The target is a homing endonuclease from an unclassified tailed phage, an enzyme that cuts DNA. The sequence shown may be one domain of it. The binder is a nanobody of 115 residues, and both chains are numbered sequentially from their first residue.

Target sequence: MEIWKDIKGYENKYQVSNKGNIRNIKTGKQLKIQFYKSGYCYIDLYCDGINKHYLIHRLVAQAFIPNPNNFPCINHKDGKRSNNNVDNLEWCTQQYNVNYGNCRELQARKTRKQVYGISIQTGDKTRIFNSLKDAAEWCKTRGYPKASQGGITYALYSKNHTIYGYYWYFV

Starting design: QVQLVESGGGLVQAGGSLRLSCAASGFTLIIPYMAWYRQAPGKEREWVAAIHVRPGETKYADSVKGRFTISRDNAKNTVYLQMNSLKPEDTAVYYCYVISRDEYWGQGTQVTVSA

Computed backbone of the complex, before any changes:
Amino acid sequence: MEIWKDIKGYENKYQVSNKGNIRNIKTGKQLKIQFYKSGYCYIDLYCDGINKHYLIHRLVAQAFIPNPNNFPCINHKDGKRSNNNVDNLEWCTQQYNVNYGNCRELQARKTRKQVYGISIQTGDKTRIFNSLKDAAEWCKTRGYPKASQGGITYALYSKNHTIYGYYWYFV
Amino acid sequence: QVQLVESGGGLVQAGGSLRLSCAASGFTLIIPYMAWYRQAPGKEREWVAAIHVRPGETKYADSVKGRFTISRDNAKNTVYLQMNSLKPEDTAVYYCYVISRDEYWGQGTQVTVSA
Repeated sequence: MEIWKDIKGYENKYQVSNKGNIRNIKTGKQLKIQFYKSGYCYIDLYCDGINKHYLIHRLVAQAFIPNPNNFPCINHKDGKRSNNNVDNLEWCTQQYNVNYGNCRELQARKTRKQVYGISIQTGDKTRIFNSLKDAAEWCKTRGYPKASQGGITYALYSKNHTIYGYYWYFV
Repeated sequence: QVQLVESGGGLVQAGGSLRLSCAASGFTLIIPYMAWYRQAPGKEREWVAAIHVRPGETKYADSVKGRFTISRDNAKNTVYLQMNSLKPEDTAVYYCYVISRDEYWGQGTQVTVSA
């Protein structure tokens, strides 16, 4: 259920939603939101001859999440900076926010799955691939130019374990 | 270890100028967005100016437009705020703000403009 609140300083002009959307109250139309490569979303808002730059995660958190400890940063719990649903946001210290991202990166590296293939035709074993992406890229060089990480994943969890000319297994 | 180090604040008479610097270290990628905010006593922190990685894409709060200039040195990952024609109302702690993988704030530098 989408809930809308007035943006401070833009009462009766612009609202922010708990889903990270911005709308013009008069027209009811949602405004186009822009983003950086990291996923952080931004918008420029106009009021009384003033055009100000706003970050969407900050607008959502300021409107919907109490900040009694006056924390300076907002963490995206799923690690996706474009997901500005209020349930994905929490006020935090800068240290916490940075450590959260570092921890997720380290865990992703630790859980990166190693795999190998066995040729259906010859029975020969491939080298150990450090990731599903590496395996898929290798398959592209072996005559399967549309090979994908998703394809390798499907084979690993299927009954037959096969795709791109190989049986696929976790190490 | 990501760090933002502000410098260049101080006491200046009205009509004077200051140049703030913020050196960003520990970043592995070119920083797409750098900005200055300020916070006067008893007030909320407010946006002052921003510069995007694309050259010439600067934005200013109306209260500082024409008086303040933001610039950056991408080789040094440093953002500058040239503040001219300073007014007592510009008195505040000025914070460097950076968007990269995460959002980052500096510790702040005091600017005081006396009448």

Every structure and every effect on binding described here is an in silico prediction, not a measurement.

How does the starting design sit? In the model, CDR1 and CDR2 lie over the target's strands. The binder's Y33 packs on Y36 and H53 and hydrogen-bonds to H53, while its K59 forms a salt bridge with the target's D44. CDR3 covers more varied ground. Y97 and I99 pack on the target's L55, and I99 also reaches Y40. E103 pairs with R58 and hydrogen-bonds to H57, D102 pairs with R81, and Y104 packs on Q94 and V98 of a helix. The framework helps at the edges, with E44 pairing with K8 and W47 packing on K52 and H53.

This design is the first incumbent. Each round mutates the incumbent of the moment, and a mutant that outperforms it takes its place.

## Round 1: P32I + Y33M

Q: Two neighbours in CDR1 change together: proline 32 becomes isoleucine and tyrosine 33 becomes methionine. What happens when a rigid residue and an aromatic one both give way to flexible, greasy side chains?

A: The pair outperforms the starting design in silico and becomes the incumbent. P32 makes only slight contact with the target's Y36, whereas I32 packs on Y36, K37 and S38. M33 keeps the packing on Y36 but gives up both contacts with H53. Elsewhere, E44 now packs on K8, D62 hydrogen-bonds to the backbone of N51, and E103 packs on Y40. A likely reason is the extra hydrophobic surface at position 32, but the two mutations arrive together, so neither can take the credit alone.

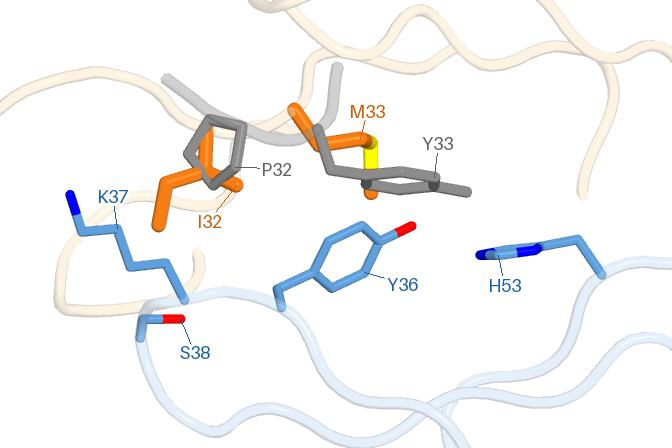
P32I and Y33M in CDR1, near the target's Y36, K37, S38 and H53, with the old side chains in gray, the new ones in orange and the target's residues in blue. Dashes in these pictures mark polar contacts in a single prediction; only those that persist from model to model count as bonds in the text.

## Round 2: I32P + M33F

Q: Now position 32 returns to proline, while 33 takes phenylalanine, an aromatic ring without tyrosine's hydroxyl. How does this combination compare?

A: It underperforms the incumbent in silico, so I32 and M33 stay. F33 packs on both Y36 and H53, recovering a contact that M33 lacks. P32, however, has no lasting contact with the target, and the packing of I32 on Y36, K37 and S38 disappears. E44 and E103 also lose their packing on K8 and Y40. The ring's gain at 33 may not make up for the surface lost at 32, though the paired change cannot prove it.

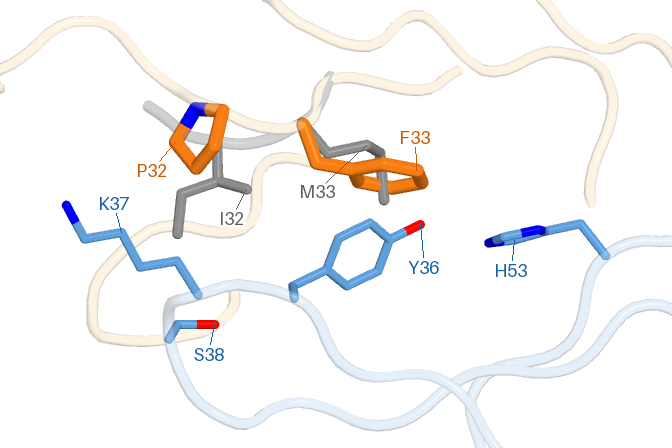
I32P and M33F in CDR1, near the target's Y36, K37, S38 and H53.

## Round 3: K59Q + Y97L

Q: One mutation is in CDR2, where lysine 59 becomes glutamine, and the other in CDR3, where tyrosine 97 becomes leucine. Can a neutral polar group stand in for a charge, and a branched aliphatic for a ring?

A: This pair underperforms by a wide margin in silico, and the incumbent is unchanged. K59 forms a salt bridge with the target's D44. Q59 hydrogen-bonds to D44 and H53 instead, but carries no charge. Y97 packs on L55, and L97 merely grazes it. I99 also loses its packing on Y36. Lost charge and lost aromatic surface are both plausible causes, and this round cannot separate them.

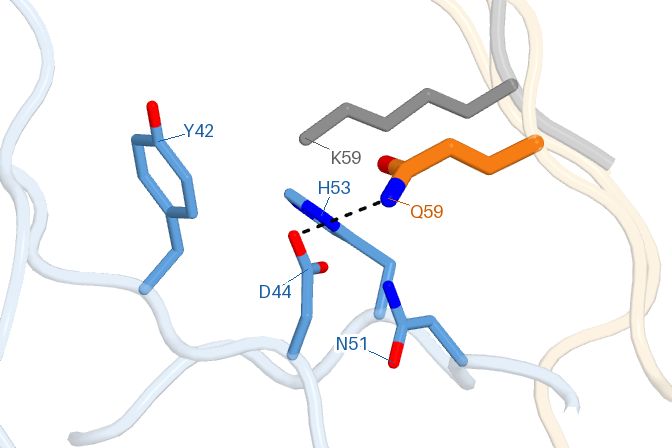
K59Q in CDR2, near the target's Y42, D44, N51 and H53.

## Round 4: D102Y

Q: Aspartate 102, in CDR3, forms a salt bridge with the target's R81. What does a tyrosine do in its place?

A: It outperforms the incumbent in silico, and Y102 is carried forward. The salt bridge goes, but Y102 packs on V98, G101 and N102 and hydrogen-bonds to N102, both to its side chain and to its backbone. There are costs elsewhere: I32 no longer packs on K37, E44 no longer packs on K8, and D62 loses its hydrogen bond to the backbone of N51. The inference is that a large side chain, both aromatic and polar, suits this mixed helical surface better than a small charged one.

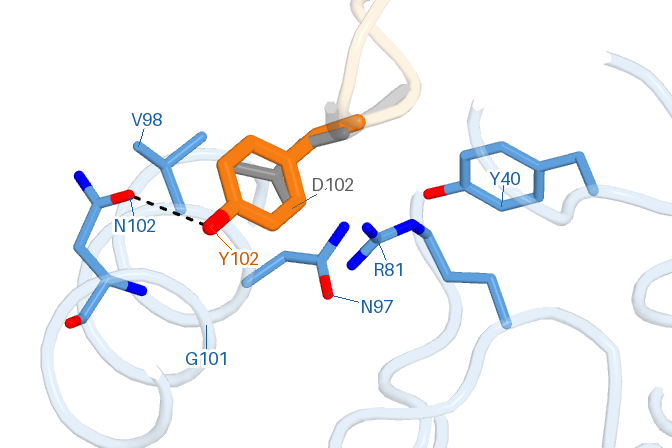
D102Y in CDR3, near the target's Y40, R81, N97, V98, G101 and N102.

## Round 5: I32G + I99L

Q: Isoleucine 32 shrinks to glycine, while isoleucine 99 in CDR3 becomes its isomer leucine. How much does side-chain size or shape matter here?

A: The double mutant underperforms by a wide margin in silico, leaving the incumbent in place. I32 packs on the target's Y36 and S38, while G32, with no side chain to offer, holds no stable contact. L99 actually touches more than I99 did, packing on Y36, Y40 and L55 rather than Y40 alone. A new salt bridge also forms between the binder's E46 and the target's K52. Against that, H52 loses a hydrogen bond to Y36, the backbone of S100 loses one to S38, and Y102 stops packing on N102. The emptied position 32 is a reasonable suspect, but the leucine cannot be cleared.

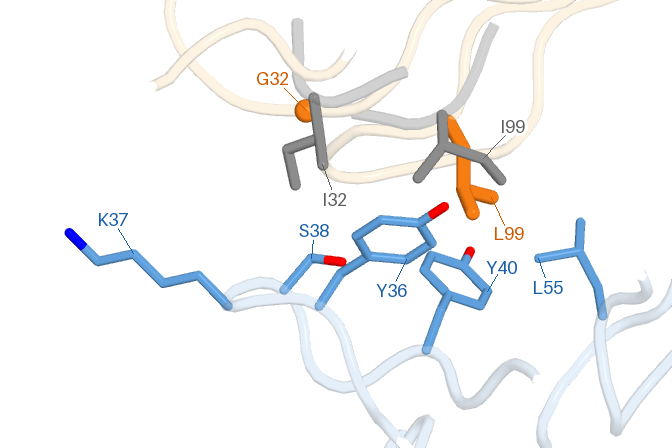
I32G and I99L, near the target's Y36, K37, S38, Y40 and L55.

## Round 6: Y97N

Q: Tyrosine 97 in CDR3 now changes alone, to asparagine. What does a small polar side chain do at this spot?

A: It underperforms by a wide margin in silico, and Y97 remains. Y97 packs on the target's L55. The model does not place N97 with any certainty, so no replacement contact can be claimed. Asparagine has no ring to cover a greasy leucine, which probably explains much of the loss.

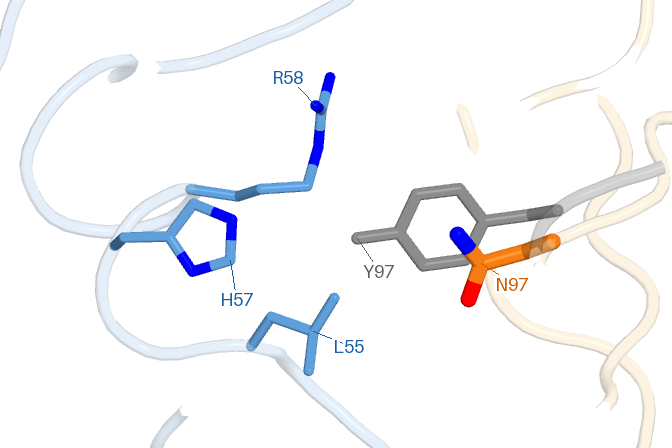
Y97N in CDR3, near the target's L55, H57 and R58.

## Round 7: Y97R + S100A

Q: Position 97 now receives a long, positively charged arginine, and serine 100, further along CDR3, becomes alanine. Does length help where a ring stood?

A: The pair underperforms by a wide margin in silico, and the incumbent holds. Neither new residue is placed reliably by the model. What can be named is what the incumbent has: Y97 packing on L55, and a hydrogen bond from the backbone of S100 to S38. Arginine's charge is a poor match for a hydrophobic leucine, but with two mutations the blame stays shared.

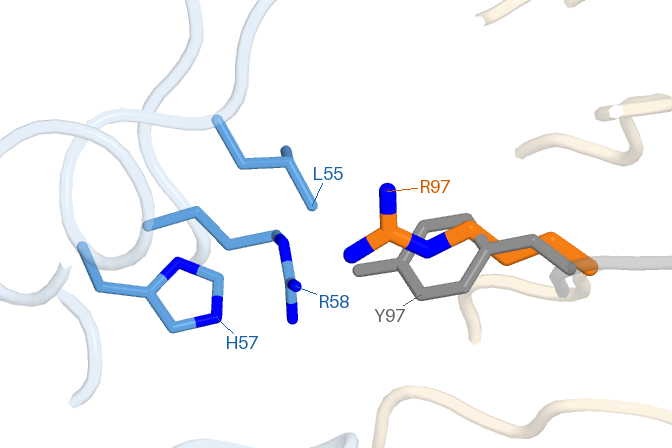
Y97R in CDR3, near the target's L55, H57 and R58.

## Round 8: S100E

Q: Serine 100 meets the target through its backbone, not its side chain. Does it matter, then, if that side chain becomes a larger, negatively charged glutamate?

A: It does: S100E underperforms the incumbent in silico. The backbone hydrogen bond to the target's S38 is gone, and E100 is left with only a marginal touch there. Some changes look favorable, since I32 packs on K37, I99 packs on L55, and R101 moves away from the like-charged R81. They evidently do not compensate. Perhaps the bulkier, charged side chain disturbs how the loop settles.

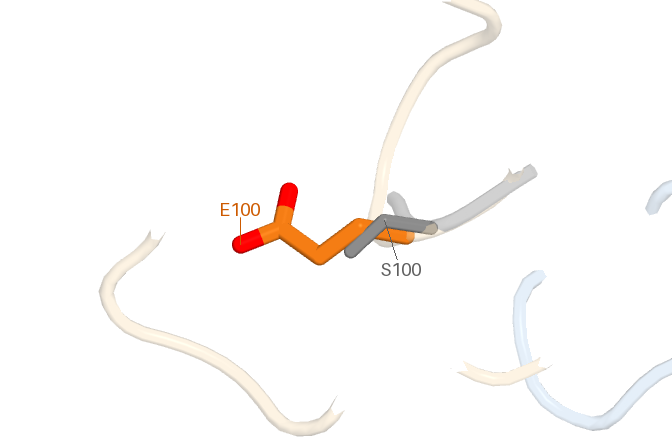
S100E in CDR3, with no target residue close enough to be drawn.

## Round 9: Y104N

Q: Tyrosine 104, near the end of CDR3, faces a target helix. What if asparagine takes over?

A: The mutant underperforms by a wide margin in silico, so Y104 stays. Y104 packs on the target's Q94 and V98. N104 scarcely reaches Q94 and misses V98, and Y102 loses its packing on N102. Asparagine is smaller and lacks the ring, so it probably leaves this helical surface poorly covered.

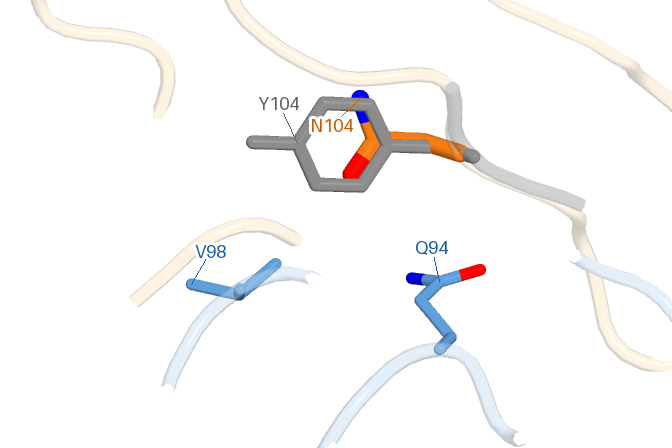
Y104N in CDR3, near the target's Q94 and V98.

## Round 10: Y97R

Q: Arginine returns to position 97, this time with serine 100 untouched. What does the single mutation show?

A: It underperforms by a wide margin in silico, and the incumbent keeps its tyrosine. Y97R is therefore enough by itself for a large predicted loss, while the effect of S100A remains unknown. The packing on L55 is again missing, with R97 in no dependable position. Asparagine and arginine differ in size and charge, yet both are polar and neither has an aromatic ring, which fits the idea that L55 needs a hydrophobic partner.

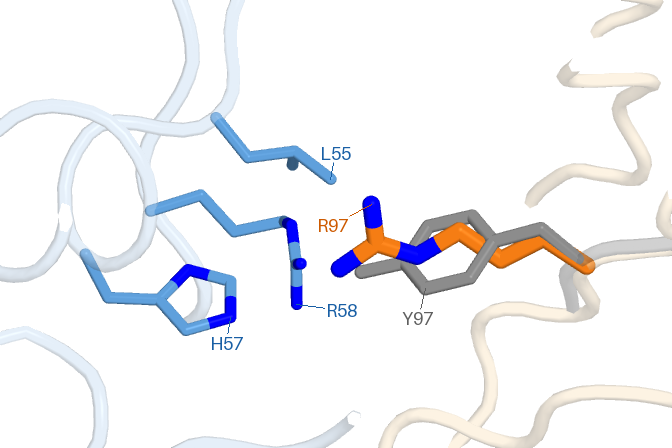
Y97R in CDR3, laid onto the earlier design's pose, near the target's L55, H57 and R58.

## Round 11: E103N

Q: Glutamate 103 in CDR3 is the binder's busiest residue. Can the shorter, neutral asparagine do its work?

A: E103N underperforms by a wide margin in silico. E103 forms a salt bridge with the target's R58, hydrogen-bonds to H57 and to the backbone of I74, and packs on H57 and C73, while its own backbone hydrogen-bonds to Y40. The model gives N103 no settled position. Asparagine cannot supply the negative charge that R58 pairs with, a likely part of the loss.

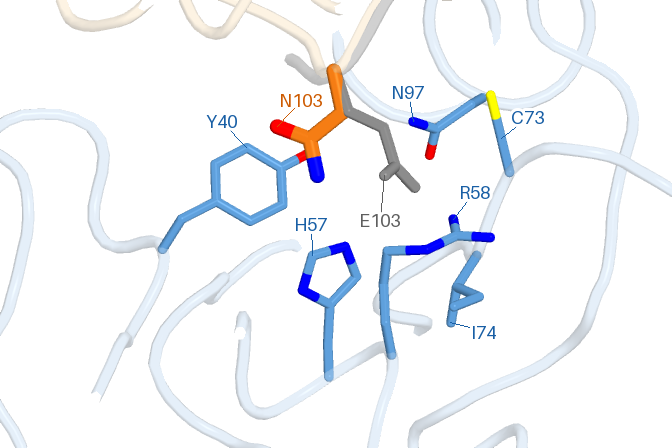
E103N in CDR3, laid onto the earlier design's pose, near the target's Y40, H57, R58, C73, I74 and N97.

## Round 12: I32F

Q: Back in CDR1, isoleucine 32 becomes phenylalanine, alone. Does an aromatic ring suit this spot?

A: F32 outperforms the incumbent in silico and is carried forward. I32 packs on the target's Y36 and S38, and F32 packs on those and on K37. Elsewhere, H52 gains packing on Y42, I99 gains packing on L55, and R101 no longer sits near the like-charged R81. The larger, flat hydrophobic side chain probably covers this edge more fully.

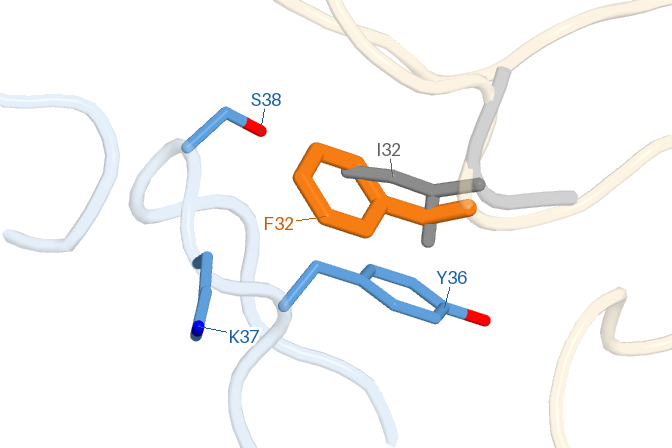
I32F in CDR1, near the target's Y36, K37 and S38.

## Round 13: I99L + E103D

Q: Both mutations look conservative: isoleucine 99 to leucine, and glutamate 103 to aspartate, which keeps the charge but is shorter. Is similar chemistry enough?

A: Not here: the pair underperforms by a wide margin in silico. L99 keeps Y36 and Y40 but loses L55. D103 keeps the backbone hydrogen bond to Y40 and gains a hydrogen bond to N97, but its links to H57, R58, C73 and I74 all vanish. R101 gains a salt bridge with the target's E105, yet sits close to R81 again, and H52 loses Y42. The shorter acid may simply fall short of R58, though the change at 99 clouds the verdict.

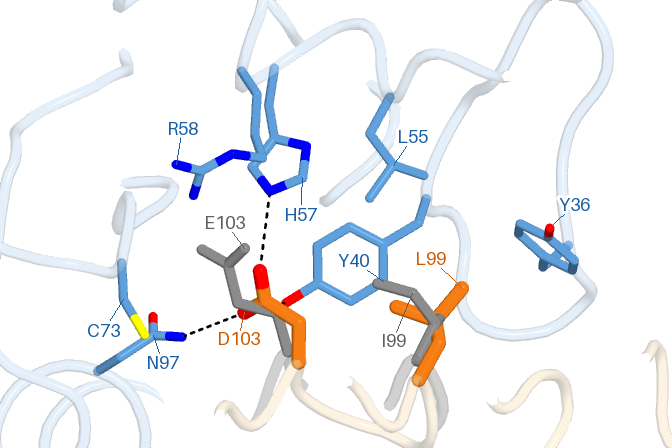
I99L and E103D in CDR3, near the target's Y36, Y40, L55, H57, R58, C73 and N97.

## Round 14: Y102L

Q: Leucine replaces tyrosine 102. Is greasy bulk all that this position needs?

A: Y102L underperforms the incumbent in silico. L102 still packs on V98, but the packing on R81, G101 and N102 is lost, along with both hydrogen bonds to N102. Leucine is hydrophobic but has no polar group, so tyrosine's mixed character seems to be what pays here.

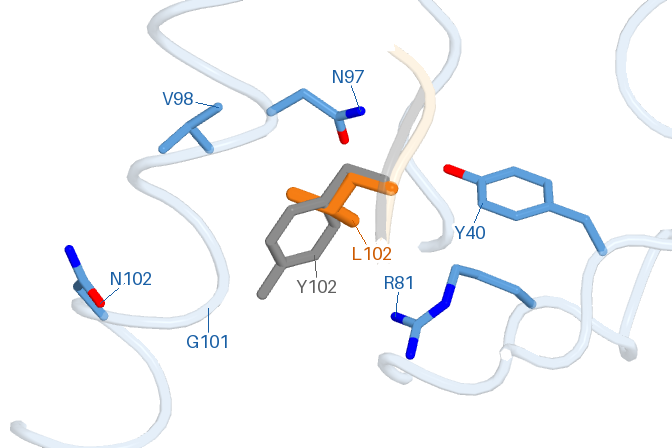
Y102L in CDR3, near the target's Y40, R81, N97, V98, G101 and N102.

## Round 15: S100T + Y104F

Q: Two light touches in CDR3: serine 100 gains a methyl group as threonine, and tyrosine 104 loses its hydroxyl as phenylalanine. Does the interface notice?

A: The pair underperforms the incumbent in silico, although both positions keep their listed contacts. The backbone of T100 still hydrogen-bonds to S38, and F104 still packs on Q94 and V98. Around them, R101 gains a salt bridge with the target's E105 but comes close to R81, and Y102 stops packing on N102. These contacts do not clearly explain the result, and neither mutation can be singled out.

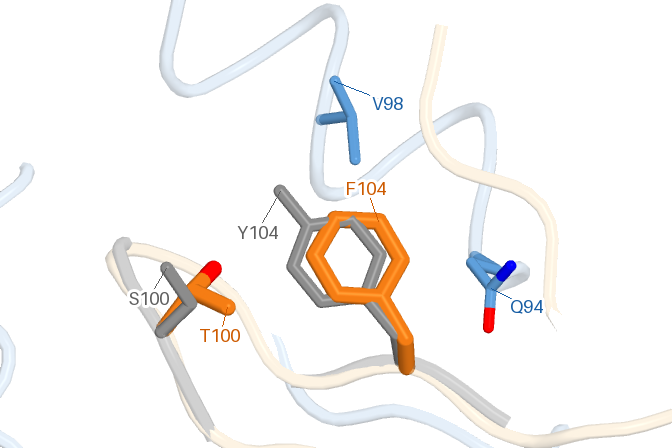
S100T and Y104F in CDR3, near the target's Q94 and V98.

## Round 16: K59R

Q: In CDR2, lysine 59 becomes arginine, one positive charge for another. Does the swap change anything?

A: Hardly: K59R performs about level with the incumbent in silico, and K59 is kept. R59 retains the salt bridge with the target's D44. It trades packing on D44 for packing on N51 and H53, and A50 now packs on H53. The preserved charge is the probable reason for so little change.

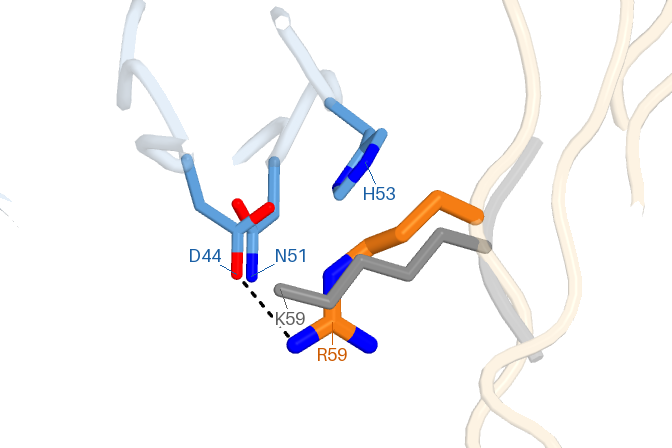
K59R in CDR2, near the target's D44, N51 and H53.

## The final design

Q: Which design stands at the end?

A: The incumbent from I32F, which differs from the start by P32F, Y33M and D102Y. It outperforms the starting design by a wide margin in silico, and its modelled interface is confident.

Final design: QVQLVESGGGLVQAGGSLRLSCAASGFTLIIFMMAWYRQAPGKEREWVAAIHVRPGETKYADSVKGRFTISRDNAKNTVYLQMNSLKPEDTAVYYCYVISRYEYWGQGTQVTVSA

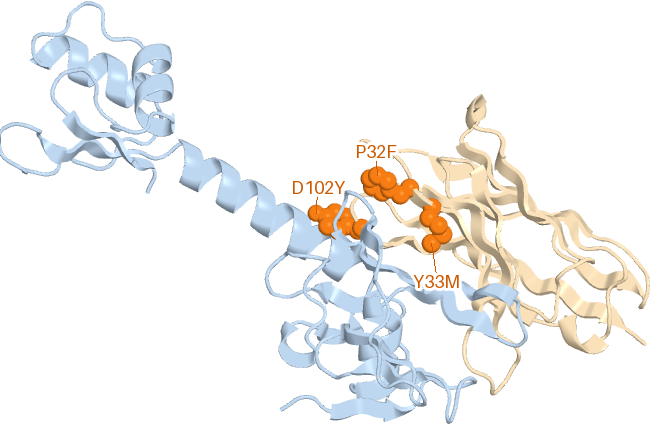
The whole final complex, with the target in pale blue, the binder in pale orange, and the side chains that differ from the start as orange spheres.

## What this target wants from a binder

Q: What should a designer take away?

A: The predictions favor a hydrophobic residue with some bulk at position 32, against the target's Y36, K37 and S38. Phenylalanine outperforms isoleucine there in a direct comparison, while proline and glycine fare worse only in paired mutations. Methionine at 33 is part of the best design but was never tested alone.

At 59, they favor a positive charge facing D44. Lysine and arginine are about equal, and the case against glutamine is clouded by its partner mutation.

CDR3 carries much of the interface. Position 97 favors tyrosine against L55, and polar asparagine or arginine is best avoided. Position 102 favors tyrosine, which both packs and hydrogen-bonds around N102, over aspartate or leucine. Position 103 favors glutamate, which serves R58, H57 and the backbone of I74. Asparagine costs a great deal, and aspartate looks risky, though it was tried only alongside I99L. Position 104 favors an aromatic ring over asparagine against Q94 and V98, with the value of its hydroxyl unresolved.

Two cautions remain. Glutamate at 100 is disfavored, even though serine's listed contact comes from its backbone. Leucine at 99 appears only in pairs that do badly, so keeping isoleucine is the cautious choice, not a proven need.